Nanobody changes against a putative Planktothrix transposase

A phenylalanine on a helix, ringed by nanobody side chains, marked the heart of this site. The target, a putative transposase from Planktothrix or possibly one domain of it, had this sequence: MKRQWEPEELIEQFTLTEAERTLLANKTGASRLGFAVLLKCFCQDAQFPVKKQEIPKSVISYIARQVEVSPSEWHHYSESFNFKESR

The starting nanobody was: QVQLQESGGGLVQAGGSLRLSCAASGRTFSLSSDGWFRQAPGKEREFVAAIGVISGYTYDADSVKGRFAISRDNAKNTVYLQMNSLKPEDTAVYYCAAVERRERGGRRTNEIYWGQGTQVTVSS

Backbone model:
Amino acid sequence: MKRQWEPEELIEQFTLTEAERTLLANKTGASRLGFAVLLKCFCQDAQFPVKKQEIPKSVISYIARQVEVSPSEWHHYSESFNFKESR
Amino acid sequence: QVQLQESGGGLVQAGGSLRLSCAASGRTFSLSSDGWFRQAPGKEREFVAAIGVISGYTYDADSVKGRFAISRDNAKNTVYLQMNSLKPEDTAVYYCAAVERRERGGRRTNEIYWGQGTQVTVSS
Repeated sequence: MKRQWEPEELIEQFTLTEAERTLLANKTGASRLGFAVLLKCFCQDAQFPVKKQEIPKSVISYIARQVEVSPSEWHHYSESFNFKESR
Repeated sequence: QVQLQESGGGLVQAGGSLRLSCAASGRTFSLSSDGWFRQAPGKEREFVAAIGVISGYTYDADSVKGRFAISRDNAKNTVYLQMNSLKPEDTAVYYCAAVERRERGGRRTNEIYWGQGTQVTVSS
């Protein structure tokens, strides 16, 4: 995932839909933020990071604001993204 | 407009295998990723596996690592989930998901489309 995102790009690529928000309805804290981030990575040609810090802070902050969770909860998300290169 | 139809679910003994299929129709802009999610009774929907159509990369949730494999047949516009070494905790409704880019109100958005789900029940 690229390191810098313009505000217009964040809006276009990382804004949650109402359907996506519905999938979060009973999730809280780190699991709420982590699943929201996962959904948006899935939307990006399934480009899941190998390490959580590979997602820029601007992206995490934009998503966290939408789901009303502190961006710091990202550090507590325990689900790892396993990574196989498929050819 | 995108329509997804899952198949291949059923009842299976622990340690067994199933292959799920998801056929897509009505895609107007062939795009970027397909995936499988699941929802067990009384639980929230969770990620299982994804494949990037452009990148070719696949991703698995930790809970299924080494046991499940996602794949795609582009000619048939169909996504598969090979499920091996099944456990009772894999019992869930499995949902196919596909991402399609849509232009709405002058903006391009990536939207997730969902199938109706197929039941997988793993008995001990």

All the structures and outcomes we will see were computed, not measured. Numbering runs sequentially along each chain, without an antibody scheme.

That phenylalanine was the target's Phe42, touched initially by the binder's Ser33, Phe37, Ala50, Ala97, Val99 and Ile112. Nearby, the binder's CDR2 loop met the target's Asp45 and ran along its strand from Phe83 to Glu85. Each mutant changed the binder and was compared with the baseline, the best design up to then.

1. With valine 99 changed to isoleucine, the predicted grip on the target was far looser. The valine had rested against the target's Phe42 and Cys43, and the mutant could not be placed with confidence. Perhaps even one extra carbon crowded this spot.

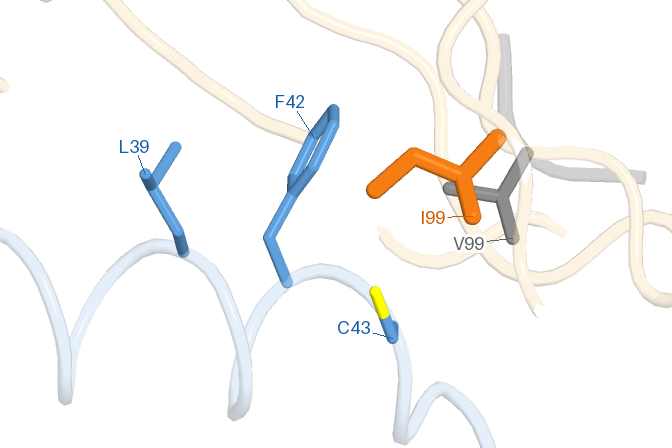
Valine 99 to isoleucine by the target's Leu39, Phe42 and Cys43, with the old side chain gray, the new one orange and the target's residues blue. Only one of the repeated predictions is pictured each time, with dashes for its possible hydrogen bonds; only those that persist from model to model count as bonds in the text.

2. The alanine 50 to tryptophan mutant was modelled as a much weaker binder than the baseline. Alanine had touched the target's Phe42 and Phe48; tryptophan met Phe35, Leu39 and Phe48 in a shifted pose. The bulky ring probably displaced the binder.

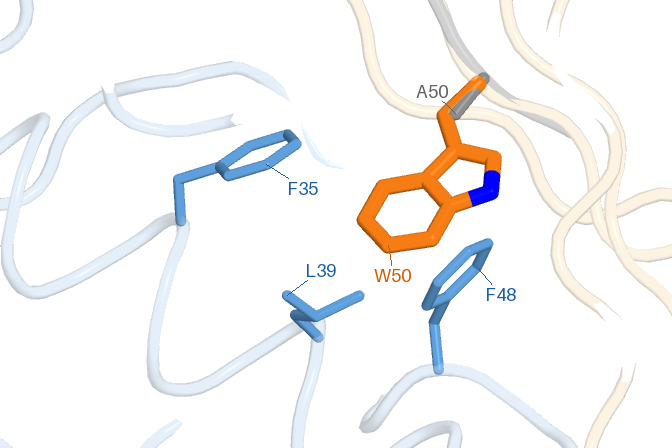
Alanine 50 to tryptophan by the target's Phe35, Leu39 and Phe48, with the old binder laid onto the new pose.

3. With tyrosine 57 to phenylalanine, alanine 97 to leucine and arginine 107 to lysine, predicted engagement faded sharply. Tyr57 had lain against the target's Phe83 and Glu85, and Ala97 against Phe42, while Arg107 only grazed the target. No reliable pose emerged, and no single change could be blamed.

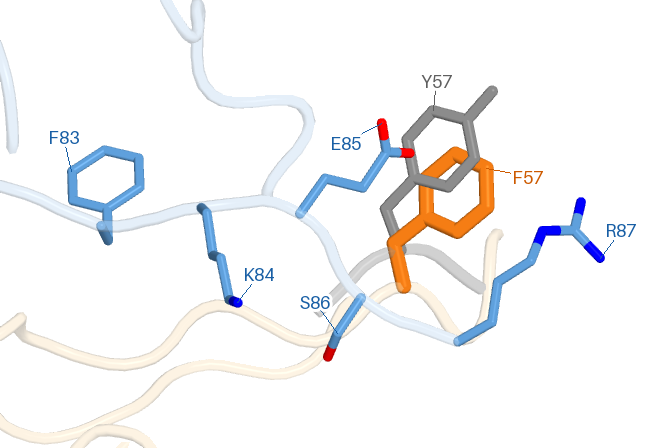
Tyrosine 57 to phenylalanine beside the target's Phe83 to Arg87.

4. For alanine 50 to threonine, computed binding was far weaker than the baseline's. Threonine still touched the target's Phe42 and Phe48, but the binder's Tyr59 lost its hydrogen bond to the target's Ala46 backbone. As with tryptophan, the aromatic pair seemed to leave little room beyond a methyl group.

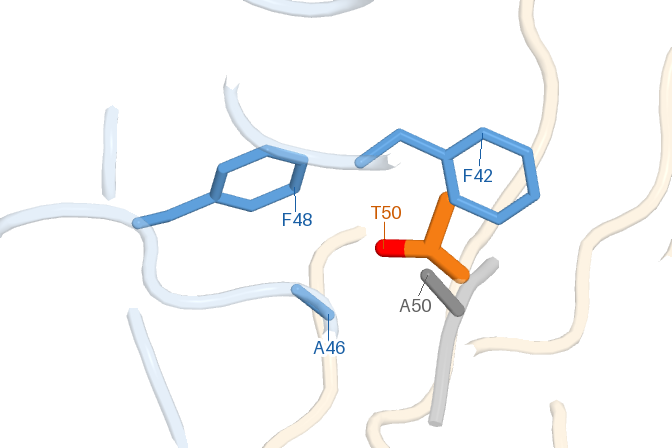
Alanine 50 to threonine among the target's Phe42, Ala46 and Phe48.

5. Once asparagine 110 was changed to proline, the predicted interaction strengthened, and this became the baseline. Asparagine had hydrogen-bonded to the target's Gln13 and Cys43 backbone. Proline packed against both residues instead, and the binder's Arg101 took up a bond to Gln13. The rigid ring may have steadied CDR3.

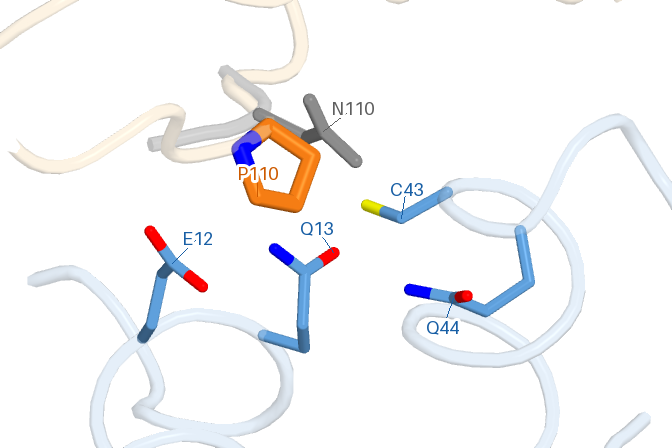
Asparagine 110 to proline near the target's Gln13 and Cys43.

6. Isoleucine 54 to phenylalanine with serine 55 to glycine gave a tighter predicted grip, and both were carried forward. Position 54 gave up its packing and backbone bond with the target's Asp45, finding no lasting partner. Position 55, previously skimming Asp45, bonded through its backbone to the target's Ser86. Glycine may have freed the turn, though neither change was tested alone.

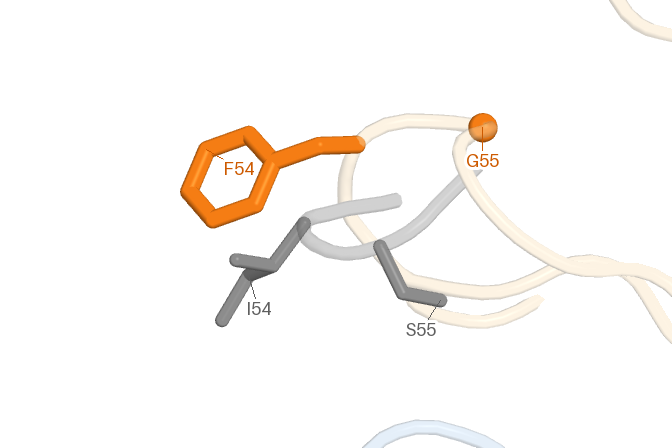
Serine 55 to glycine and isoleucine 54 to phenylalanine, with the old binder laid onto the new pose and no target residue close enough to draw.

7. The threonine 58 to leucine mutant came out as the weaker binder in the model. It kept the backbone bond to the target's Lys84 and added packing on Lys84 and Ser86, but the binder's Phe37, Phe47 and Tyr59 each lost a contact. A polar side chain may have suited this strand edge better.

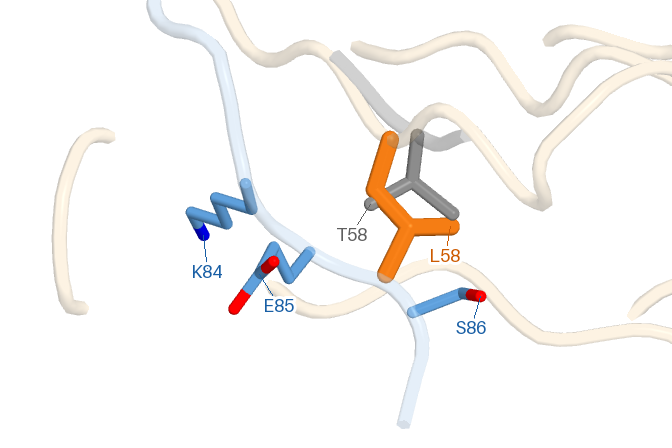
Threonine 58 to leucine beside the target's Lys84, Glu85 and Ser86.

8. With arginine 107 to tyrosine, predicted engagement remained about steady, so the baseline stood. Arginine had leaned on the target's Glu12; tyrosine touched Glu8, Glu9 and Glu12 and hydrogen-bonded to Glu8. The extra contacts brought no clear benefit, perhaps because they competed with water.

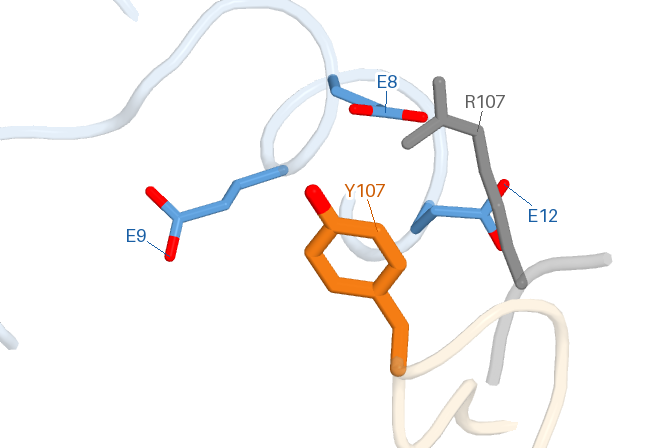
Arginine 107 to tyrosine by the target's Glu8, Glu9 and Glu12, with the old binder laid onto the new pose.

9. For aspartate 34 to asparagine, glycine 52 to aspartate and tyrosine 59 to arginine together, computed binding was weaker. Positions 34 and 52 stayed in marginal contact. Arg59 kept the target's Phe48 and Phe83 but traded Ala46 for Phe81. A charge among those rings, or an acid near the target's Asp45, could have been costly.

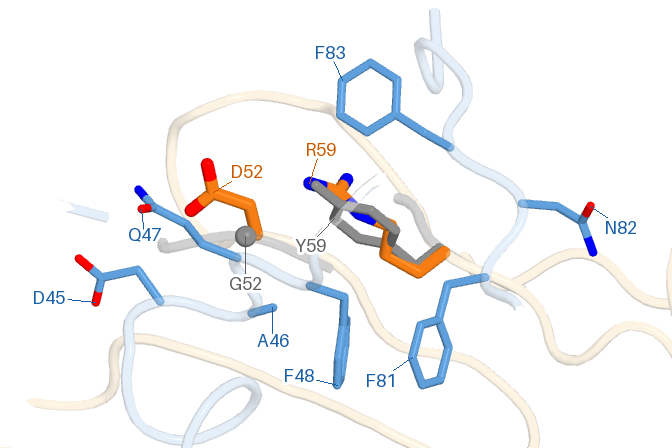
Tyrosine 59 to arginine and glycine 52 to aspartate near the target's Asp45, Phe48, Phe81 and Phe83.

10. Once tyrosine 57 to aspartate, alanine 97 to threonine and arginine 107 to lysine were introduced, the predicted interaction weakened greatly. All three positions kept their partners, and Asp57 added the target's Glu85 and Ser86, but the binder's Phe37 left the target's Phe42. Crowding at 97 or acid meeting acid at 57 was plausible.

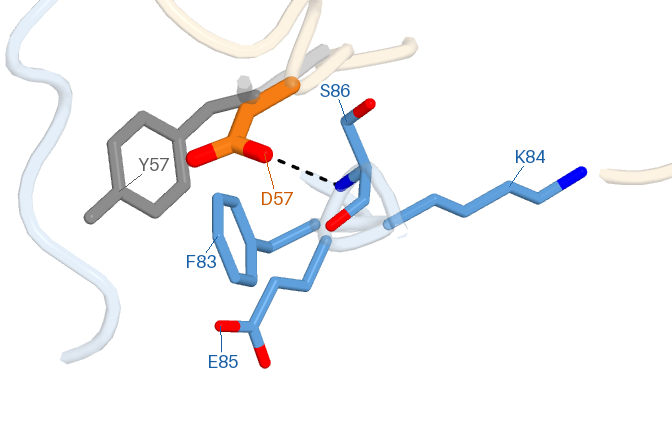
Tyrosine 57 to aspartate beside the target's Phe83, Glu85 and Ser86.

11. Changing glycine 52 to isoleucine loosened the predicted grip. Glycine had only brushed the target's Asp45 and Ala46. Isoleucine packed on Ala46, while the binder's Ser33 and Tyr59 lost their hold on it. A side chain here apparently got in its neighbors' way.

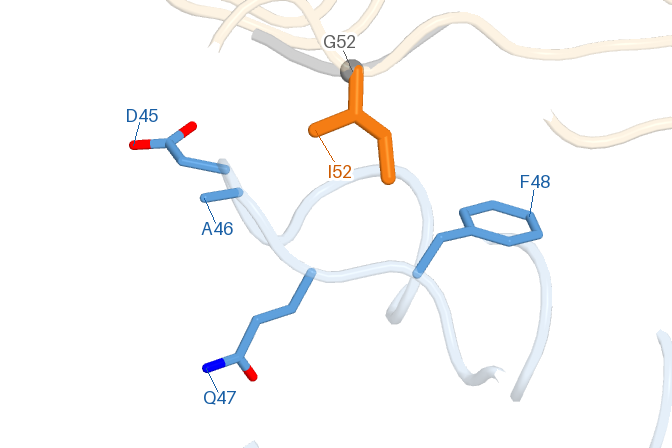
Glycine 52 to isoleucine near the target's Asp45 and Ala46.

12. The mutant combining serine 33 to glycine, glycine 56 to methionine and tyrosine 57 to arginine was predicted to be the stronger binder, and became the baseline. Arg57 kept tyrosine's contact with the target's Phe83, adding a salt bridge to Asp45 and hydrogen bonds to the Asp45 and Ala46 backbone. Position 33 switched its hydrogen bond from Ala46 to Asp45, and position 56 stayed paired with Ser86. Matching charges offered an appealing explanation, but the arginine was never isolated.

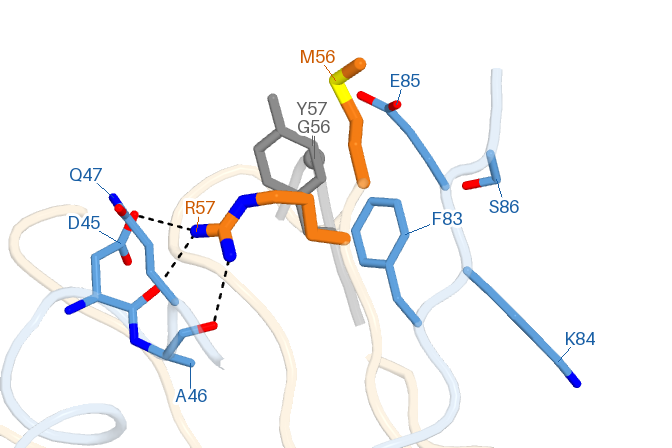
Tyrosine 57 to arginine and glycine 56 to methionine near the target's Asp45, Ala46, Phe83 and Ser86.

13. With alanine 97 to isoleucine, modelled engagement fell away steeply. Alanine had sat against the target's Phe42; isoleucine held no stable contact, and the binder's Gly33 and Val53 lost their bonds to the target's Asp45. Together with the leucine and threonine mutants, this suggested a tight size limit.

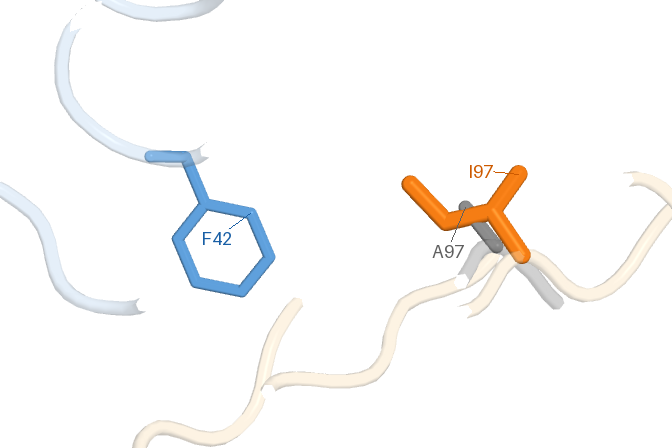
Alanine 97 to isoleucine by the target's Phe42.

14. For threonine 58 to valine, predicted binding was weaker than the baseline's. The backbone bond to the target's Lys84 survived, but the binder's Gly33 and Val53 again let go of the target's Asp45. Valine has nearly threonine's shape, so, as with leucine, the missing hydroxyl was the suspect, though the contacts did not show why.

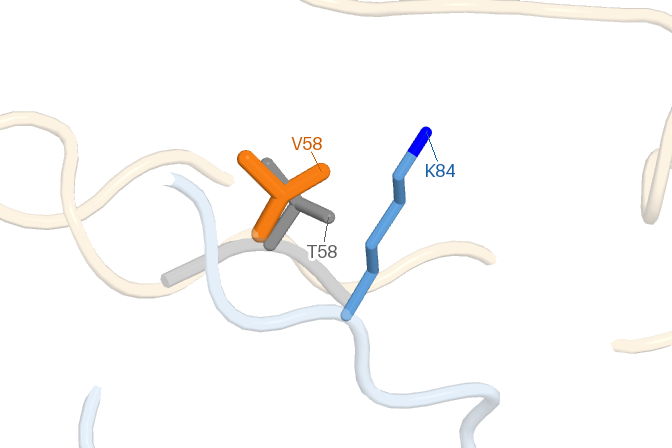
Threonine 58 to valine beside the target's Lys84.

15. Once glycine 55 to glutamine and tyrosine 59 to leucine went in, the computed interaction weakened severely. Position 55 still only grazed the target's Ser86. Tyrosine had spanned the target's Phe48, Phe81 and Phe83, whereas leucine reached just Phe48 and Asn82. Losing the ring probably mattered, though glutamine may have contributed.

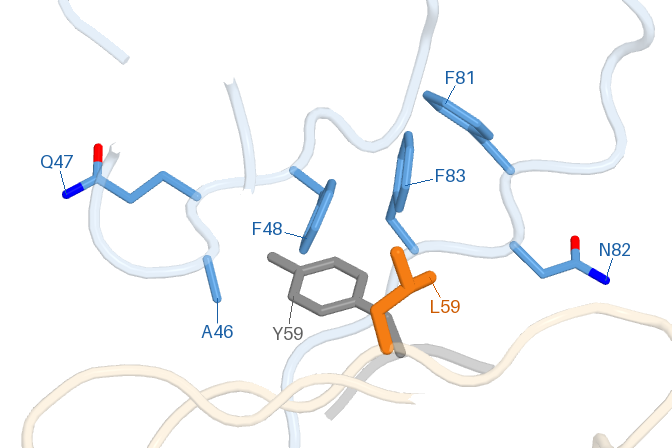
Tyrosine 59 to leucine near the target's Phe48, Phe81, Asn82 and Phe83.

16. Arginine 107 to leucine, arginine 108 to histidine and proline 110 to threonine left the predicted grip much looser. Position 107 still touched the target's Glu12, but 108 lost its backbone bond there, keeping the one to Gln13. Threonine scarcely reached the target's Cys43, where proline had packed. The loop may have loosened through any of these changes.

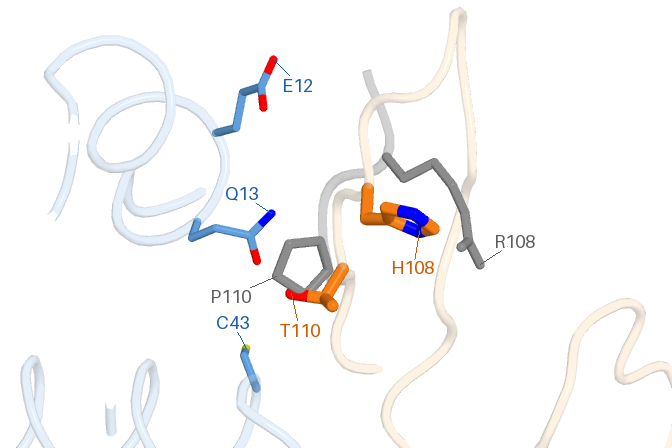
Proline 110 to threonine and arginine 108 to histidine by the target's Glu12, Gln13 and Cys43.

17. The arginine 108 to valine mutant was the weaker binder by prediction. Backbone bonds to the target's Glu12 and Gln13 gave way to glancing contact. As histidine had hinted, arginine seemed to help position this backbone against the acidic patch.

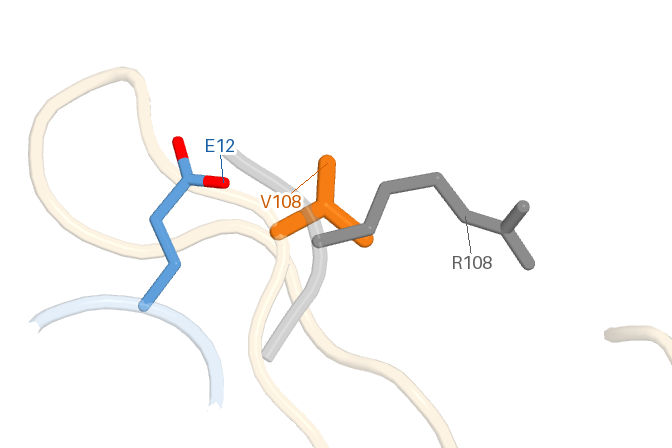
Arginine 108 to valine by the target's Glu12.

18. With threonine 109 to valine, expected engagement stayed about the same, and the baseline was kept. Packing on the target's Glu12 dwindled to a light touch, suggesting that this contact contributed little.

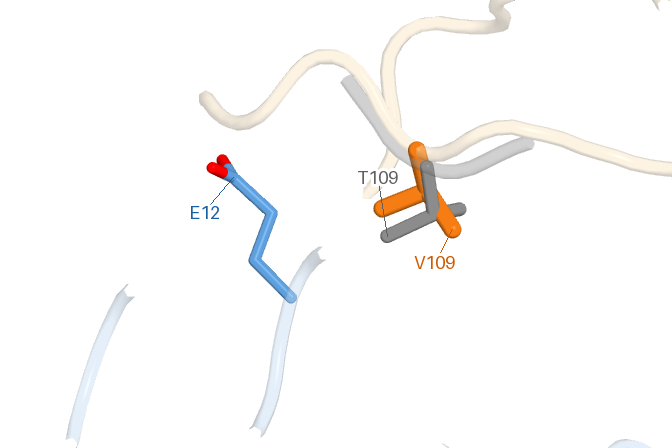
Threonine 109 to valine by the target's Glu12.

19. For methionine 56 to glycine with proline 110 to aspartate, modelled binding was far weaker. Position 56 kept its backbone bond to the target's Ser86, but aspartate largely lost proline's packing on Gln13 and Cys43. That echoed the threonine mutant and pointed toward position 110, without clearing the glycine.

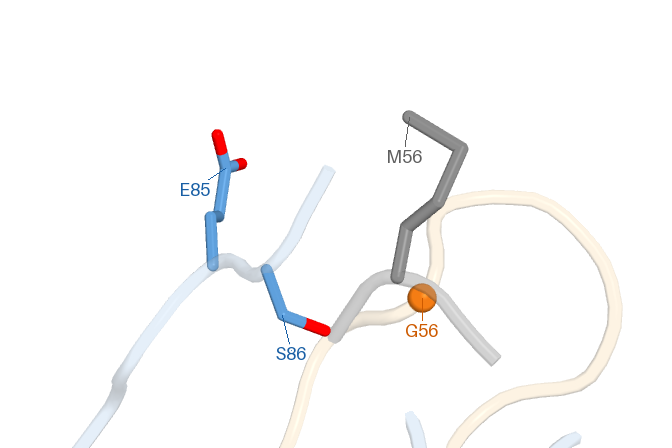
Methionine 56 to glycine beside the target's Glu85 and Ser86.

The best design overall was mutant 12, carrying Gly33, Phe54, Gly55, Met56, Arg57 and Pro110. It was predicted to bind far better than the start, with a confidently modelled interface: QVQLQESGGGLVQAGGSLRLSCAASGRTFSLSGDGWFRQAPGKEREFVAAIGVFGMRTYDADSVKGRFAISRDNAKNTVYLQMNSLKPEDTAVYYCAAVERRERGGRRTPEIYWGQGTQVTVSS

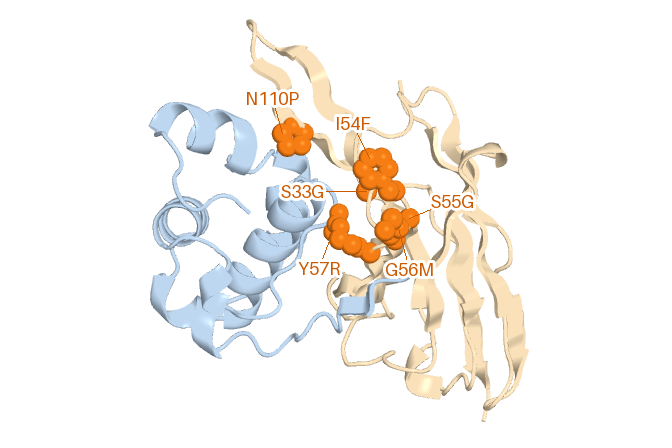
The final complex, with the target pale blue, the binder pale orange and side chains that differ from the start as orange spheres.

So what did this target want? The predictions favored a close, nonpolar fit around its Phe42, with alanine at binder positions 50 and 97 and valine at 99. The binder's Phe37, Phe47, Ile112 and Trp114 covered the surrounding hydrophobic surface, though they were never varied.

In CDR2, the predictions favored glycine at 52 and threonine at 58, whose backbone paired with the target's strand. With less certainty, since the changes came in groups, they favored tyrosine at 59 among the target's phenylalanines, arginine at 57 facing its Asp45, and glycine at 33 and 55. In CDR3, they favored proline at 110 against the target's Gln13 and Cys43, and arginine at 108, while 107 and 109 each tolerated a substitution. The things to avoid were extra bulk beside the target's Phe42, a side chain at binder position 52, and a purely nonpolar one at 58.